Nanobody mutations against an archaeal GST N-terminal domain

This site posed a mixed chemical problem. It combined exposed hydrophobic side chains, several acidic residues and a strand with backbone groups open to hydrogen bonding, so a binder had to cover greasy patches without stranding polar groups. The target was an archaeal GST N-terminal domain-containing protein, possibly just one domain of it, and the binder was a nanobody. All structures and binding effects described here were predicted, not measured.

Target sequence: MIILYRFLHCSYCDYVQEFMDEHAIIYEVVLVLKDKKPQEVLSTGGTVPVIKDNGKLISDSSKIIAYLRSNHLAKPA

Starting nanobody: QVQLQESGGGLVQAGGSLRLSCAASGTSLRYLNLGWYRQAPGKERELVAGIRNNGRTEYADSVKGRFTISRDNAKNTVYLQMNSLKPEDTAVYYCAVDLSYRYFGARGAAYWGQGTQVTVSS

Computed backbone of the complex, before any changes:
Amino acid sequence: MIILYRFLHCSYCDYVQEFMDEHAIIYEVVLVLKDKKPQEVLSTGGTVPVIKDNGKLISDSSKIIAYLRSNHLAKPA
Amino acid sequence: QVQLQESGGGLVQAGGSLRLSCAASGTSLRYLNLGWYRQAPGKERELVAGIRNNGRTEYADSVKGRFTISRDNAKNTVYLQMNSLKPEDTAVYYCAVDLSYRYFGARGAAYWGQGTQVTVSS
């Protein structure tokens, strides 16, 4: 299960979510408050988006998309 | 600014049905986890039903099989279909954004709507 950490208003987060939705990647969202960031966000530099995948944390929307293309794209039928 | 507005409450006889709506503005609901909560007089707010961004749902035991939460992202609206209503369902019903990770709870909810009254007569 992929977990996406995001702010309420976040264009880079929207881009990552739209990518995952478009490619039928299953994930859950954690809405992050800027004054109560969880350790998953703090440990990657304090910004969003961040994904957690089997304990692995990936930050930066471009790196997240590259990771998703390599690891989670749906295969052709 | 996120604003949630509940509607669809009213007076209904036991055994009847109501459909509540929660319209959002200031953000897209497709990115959020949302819940319906209720508060009867003299009681704490309690979860009724929740829906996650991926469509997973959770229900209080007291409403399972009778209530259905759903979401229409194009209309930016969450619904609660309430069937087989009982007098003990009488409460003010609230919609809110869930900030919790693992499960829905009133302590972890935010951006509360103003509420809509549901009254079920015997």

Numbering is sequential along each chain, not an antibody scheme. Initially, the binder's CDR1 lay against the target's helix from Asp14 to Asp21, CDR2 met the target's Tyr27, Glu28 and Val29, and CDR3 covered its Ile3, Val30, Leu31 and Leu33. The target's Leu8 was shared by CDR1, CDR3 and the framework.

The first variant combined R52W in CDR2 with L99K and Y111D in CDR3, and was predicted to bind more weakly than the start. It had no reliable pose. The binder's Arg52 had only grazed the target's Glu28, but Leu99 had packed on the target's Leu31 and Leu33, and Tyr111 on its Leu8. Placing charges against leucines was plausibly costly, though no single mutation could be blamed.

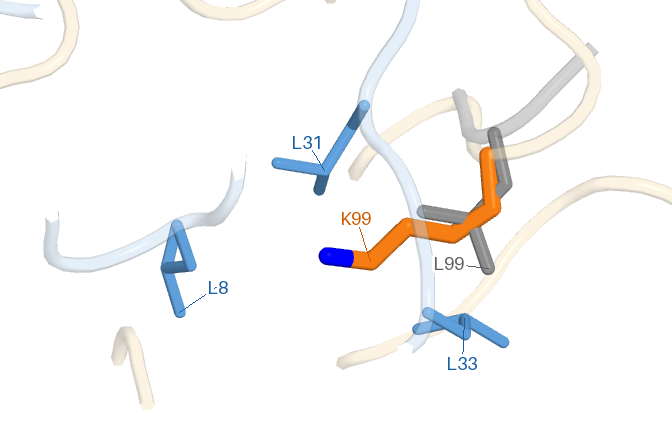
L99K overlaid on the earlier pose near the target's Leu8, Leu31 and Leu33, with the old side chain gray, the new one orange and target residues blue. These views use one predicted model apiece and draw its polar contacts as dashes; the text goes by what most predictions agree on, which may be fewer bonds.

L32I, in CDR1, was predicted to make binding much stronger, and this variant became the best design so far. Leucine had packed on the target's Leu8, whereas isoleucine only brushed Leu8 and Leu31. Nearby, the binder's Arg30 gained a backbone hydrogen bond to the target's Gln17, and its Tyr31 traded packing on the target's Asp14 for a hydrogen bond. The branched side chain may have helped by reseating the loop.

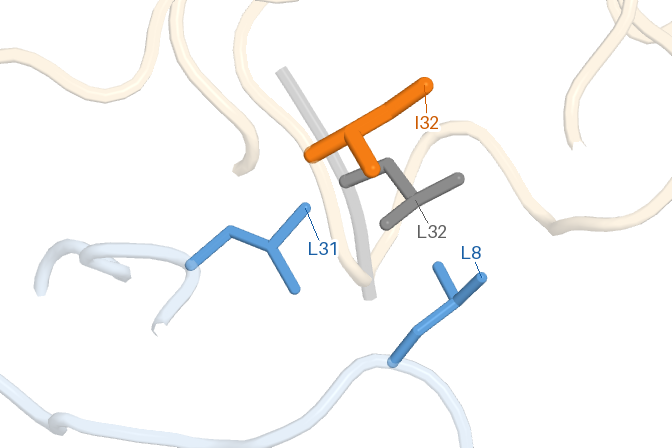
L32I beside the target's Leu8 and Leu31.

Together, the CDR1 mutations G26Y, R30Y and N33E sharply reduced predicted binding, leaving no dependable pose. The binder's Gly26 had skimmed the target's Leu8 and His9, Arg30 had bonded to its Gln17, and Asn33 to its Val29 backbone. Added bulk or a new acid near an acidic surface could each have contributed.

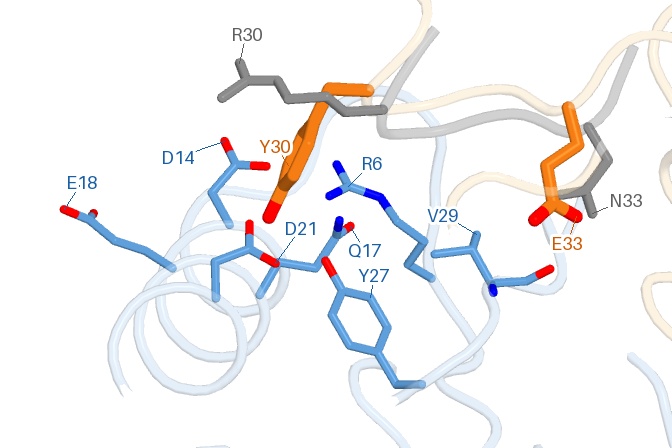
R30Y and N33E overlaid on the earlier pose near the target's Gln17, Glu18, Asp21 and Val29.

The modelled effect of N54Q, in CDR2, was strongly detrimental. Asparagine had hydrogen-bonded to the backbone of the target's Tyr27 and packed on Glu28, while the glutamine variant found no convincing pose. The same amide on a longer side chain apparently did not fit this version of the binder.

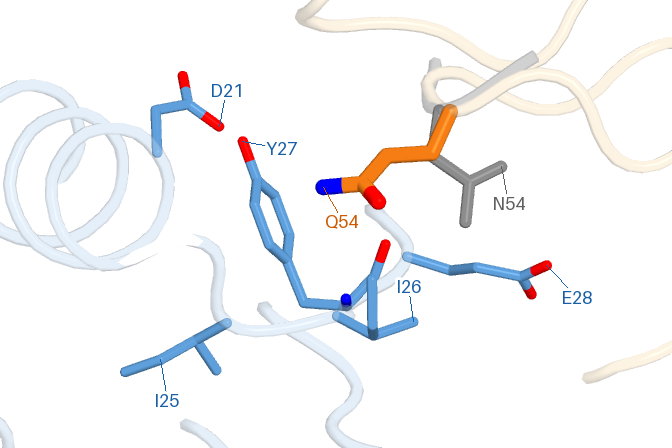
N54Q with the target's Asp21, Ile25, Tyr27 and Glu28.

G108D, in CDR3, left the computed affinity higher than before, and it joined Ile32 in the best design so far. Glycine had made no lasting contact, but aspartate formed a salt bridge with the target's Lys36. Pairing with a positive charge at the edge of the site probably explained the gain.

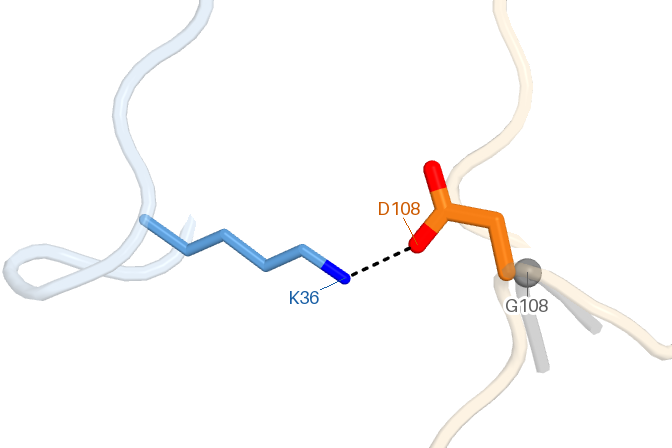
G108D and the target's Lys36.

A binder with T27R, N54D and D108Y, one mutation in each CDR, was predicted to be far weaker and could not be placed with confidence. These replaced a threonine packed on the target's Leu8, the asparagine bonded to its Tyr27 backbone, and the aspartate paired with its Lys36. Aspartate cannot donate a side-chain hydrogen bond as asparagine does, but that was only one possible cause.

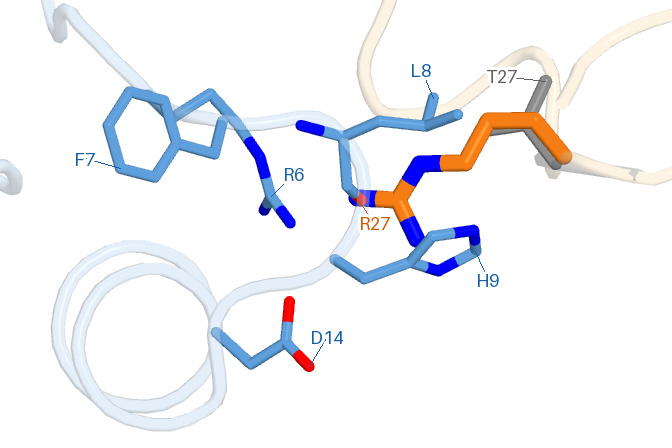
T27R overlaid on the earlier pose near the target's Arg6, Leu8 and His9.

D108W alone was expected to weaken binding. The salt bridge to the target's Lys36 disappeared, tryptophan found no stable contact in exchange, and the binder's Tyr101 came off the target's Tyr5. This position seemed to benefit from charge rather than size.

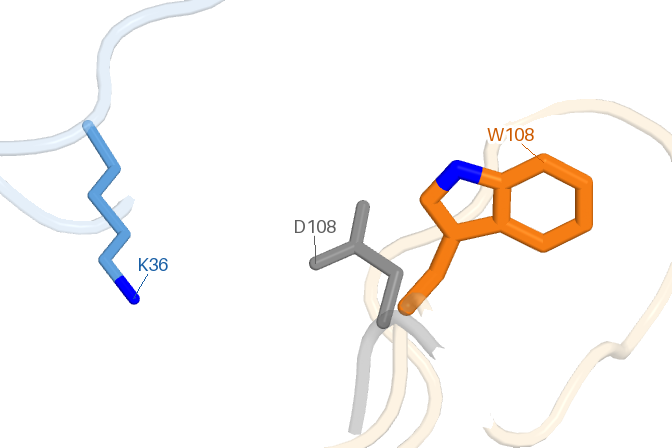
D108W and the target's Lys36.

The reversion I32L, with Asp108 retained, greatly reduced predicted binding. Leucine packed on the target's Leu8 again, but the binder's Arg52 lost a hydrogen bond to the target's Val29 backbone, and its Tyr101 and Tyr111 left the target's Tyr5 and Leu33. Closer local packing apparently did not make up for the shifts elsewhere in this background.

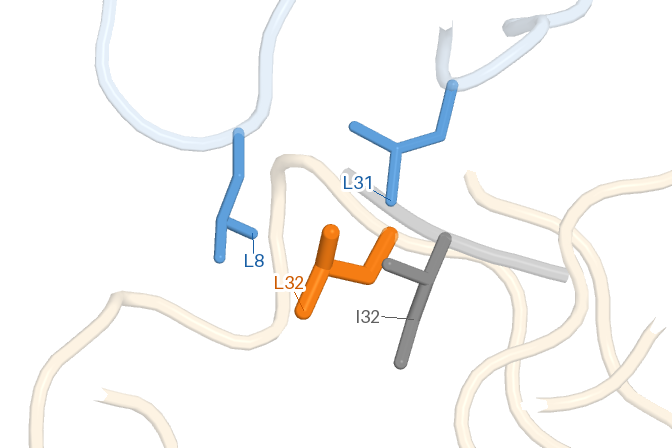
I32L beside the target's Leu8 and Leu31.

The computed effect of R56K, in CDR2, was also strongly detrimental. Lysine kept the salt bridge that arginine had made with the target's Glu28, yet the binder's Arg52 lost its bond to the target's Val29 backbone, and its Tyr101 moved from the target's Tyr5 to Val30. Positive charge was evidently not enough, and arginine's broad guanidinium group may have held the loop in a better position.

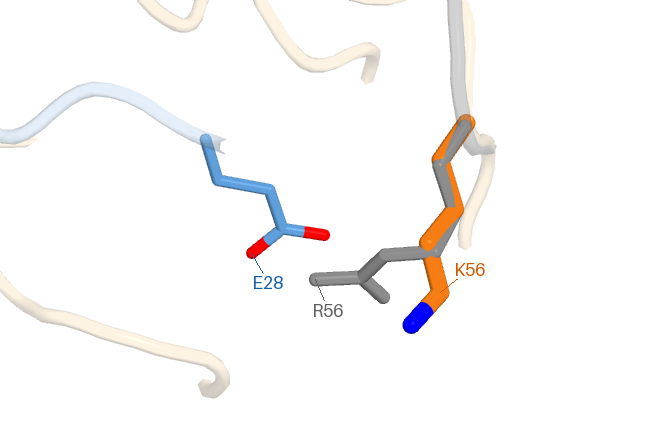
R56K and the target's Glu28.

I32L and N54Q, combined with R107E in CDR3, raised the predicted affinity, and all three entered the best design so far. The binder's Leu32 packed on the target's Leu8 and Leu31. Gln54 now hydrogen-bonded to the target's Asp21 and the backbone of Ile25 and Tyr27, while the binder's Arg30 gave up its salt bridge to that same Asp21. The binder's Tyr31 gained bonds to the target's Gln17 and Glu18. Neither arginine nor glutamate at position 107 made steady contact.

I32L and N54Q had each been very unfavorable alone, so their effects depended on context. The CDR1 and CDR2 loops may have settled into a new arrangement together, but R107E was never tested separately, and the credit belonged to the combination.

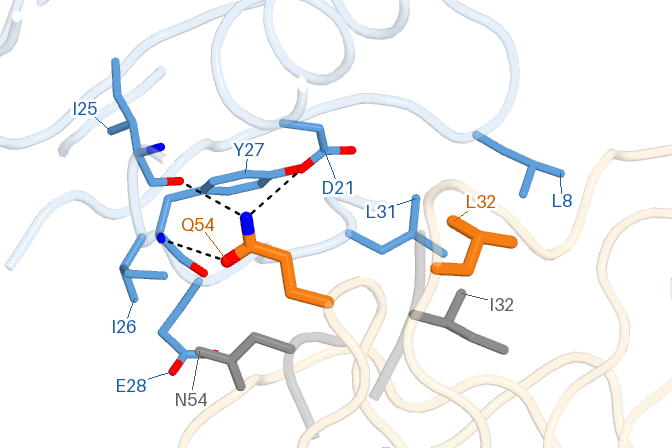
N54Q and I32L with the target's Leu8, Asp21, Ile25, Tyr27 and Leu31.

A binder with Y111N, in CDR3, was predicted to be much weaker than the best design so far. Tyrosine had packed on the target's Leu8, which asparagine scarcely reached, and the binder's Thr27 lost its packing there too. A small polar side chain probably left this hydrophobic spot poorly covered.

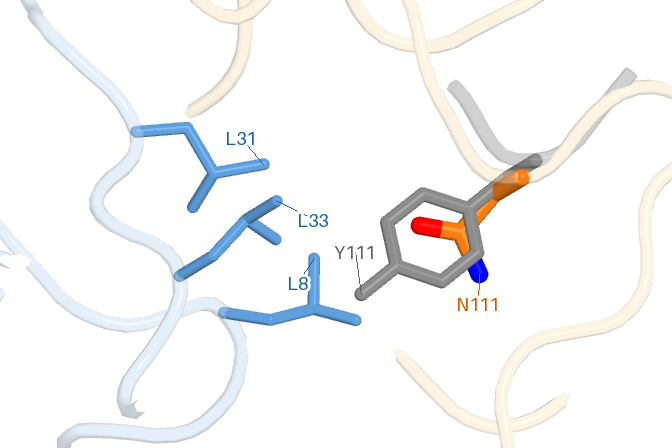
Y111N near the target's Leu8, Leu31 and Leu33.

Y101V, in CDR3, was expected to make binding neither stronger nor weaker, and was not kept. Tyrosine had spread over the target's Met1, Ile3, Glu28 and Val30, whereas valine touched only Val30. The binder's Leu99 also lost its backbone hydrogen bond with the target's Leu31. The ring's broad contact seemed to contribute little overall.

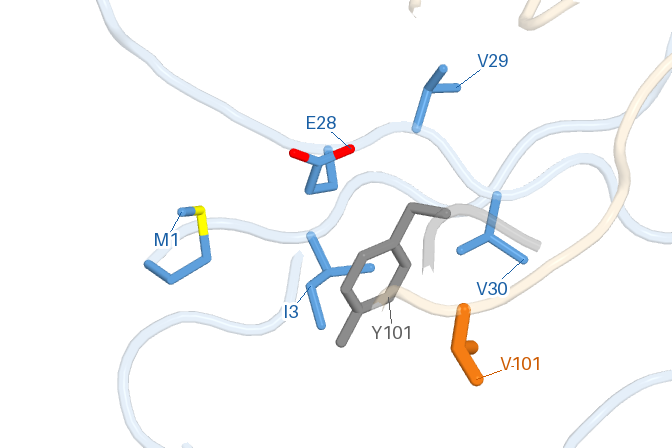
Y101V with the target's Met1, Ile3, Glu28 and Val30.

F104L, also in CDR3, boosted predicted binding and was carried into the best design so far. Neither phenylalanine nor leucine touched the target consistently, so the contacts did not explain the gain. An effect on loop shape was possible.

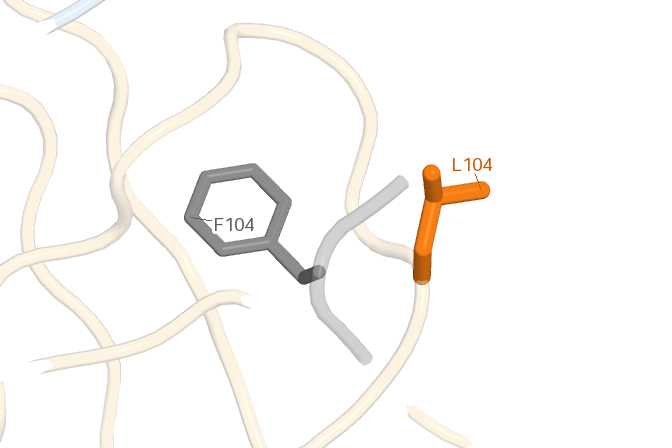
F104L, with no target residue close enough to be drawn.

The modelled effect of N33I, in CDR1, was detrimental. Asparagine had hydrogen-bonded to the backbone of the target's Val29, while isoleucine merely grazed that residue. A hydrocarbon side chain cannot satisfy a backbone polar group, which probably accounted for the loss.

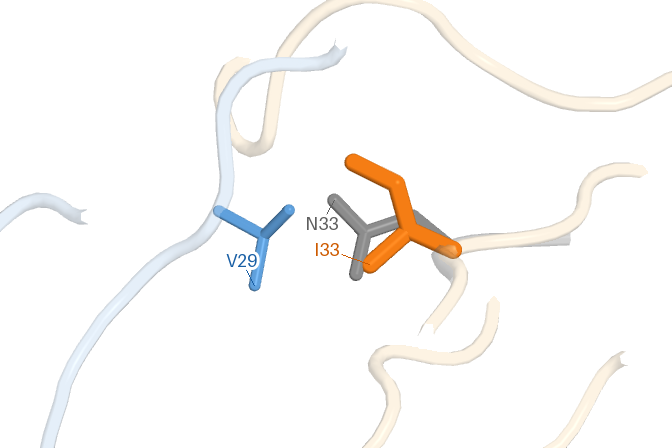
N33I and the target's Val29.

Y101G left the computed affinity about where it was, and tyrosine stayed. Glycine lost the packing on the target's Met1, Ile3, Glu28 and Val30 and a backbone bond with Val29, keeping only faint contact. New packing by the binder's Arg30 on the target's Glu18, and by its Leu32 on the target's Leu31, may have compensated. As with valine, the ring appeared dispensable.

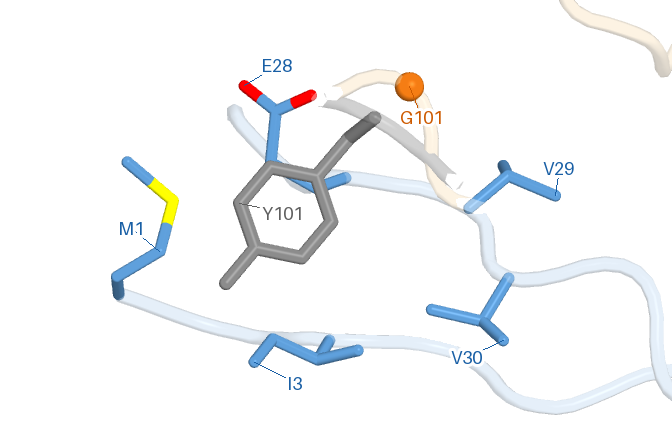
Y101G with the target's Met1, Ile3, Glu28, Val29 and Val30.

A binder with L99V, in CDR3, was predicted to be comparable to the best design so far, and leucine was retained. Valine kept the packing and backbone hydrogen bond with the target's Leu31 but no longer reached Leu33, and the binder's Tyr101 lost its backbone bond with the target's Val29. A smaller hydrophobic residue seemed sufficient here.

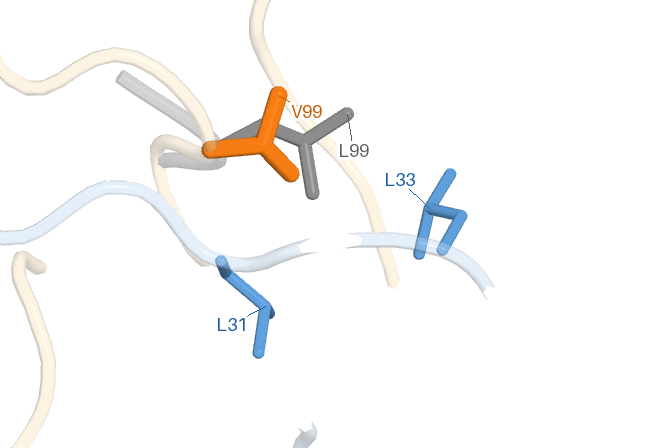
L99V with the target's Leu31 and Leu33.

The best design overall carried N54Q, F104L, R107E and G108D, with position 32 back at leucine. It was predicted to bind far better than the start, with a confidently modelled interface.

Final nanobody: QVQLQESGGGLVQAGGSLRLSCAASGTSLRYLNLGWYRQAPGKERELVAGIRNQGRTEYADSVKGRFTISRDNAKNTVYLQMNSLKPEDTAVYYCAVDLSYRYLGAEDAAYWGQGTQVTVSS

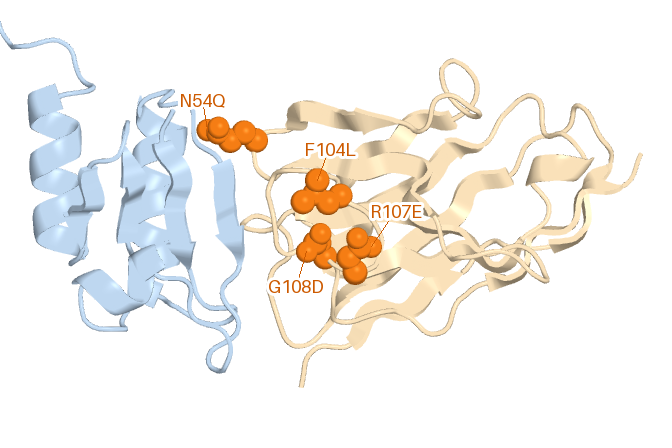
The final complex, with the target pale blue, the binder pale orange and side chains that differ from the start as orange spheres.

The predictions favored hydrophobic cover for the target's Leu8, supplied by the binder's Val2, Thr27, Leu32 and Tyr111, with the tyrosine notably sensitive to replacement. The target's Leu31 was served by either leucine or valine at binder position 99. Along the target's strand, they favored Asn33 for the Val29 backbone and arginine at position 56 for Glu28, which the binder's Arg52 also paired with. The binder's Tyr31 lay on the target's helix throughout but was never varied.

Binder positions 32 and 54 were best chosen together: Ile32 suited Asn54, while Leu32 with Gln54 was favored in the presence of Glu107. Aspartate at 108 was preferred to glycine or tryptophan, although its bridge to the target's Lys36 was not among the final contacts. Leucine was preferred at 104 for unclear reasons, and position 101 tolerated much smaller residues. The predictions argued against a small polar residue at 111, a hydrophobic one at 33, lysine at 56 and, less certainly, charges facing the target's leucines.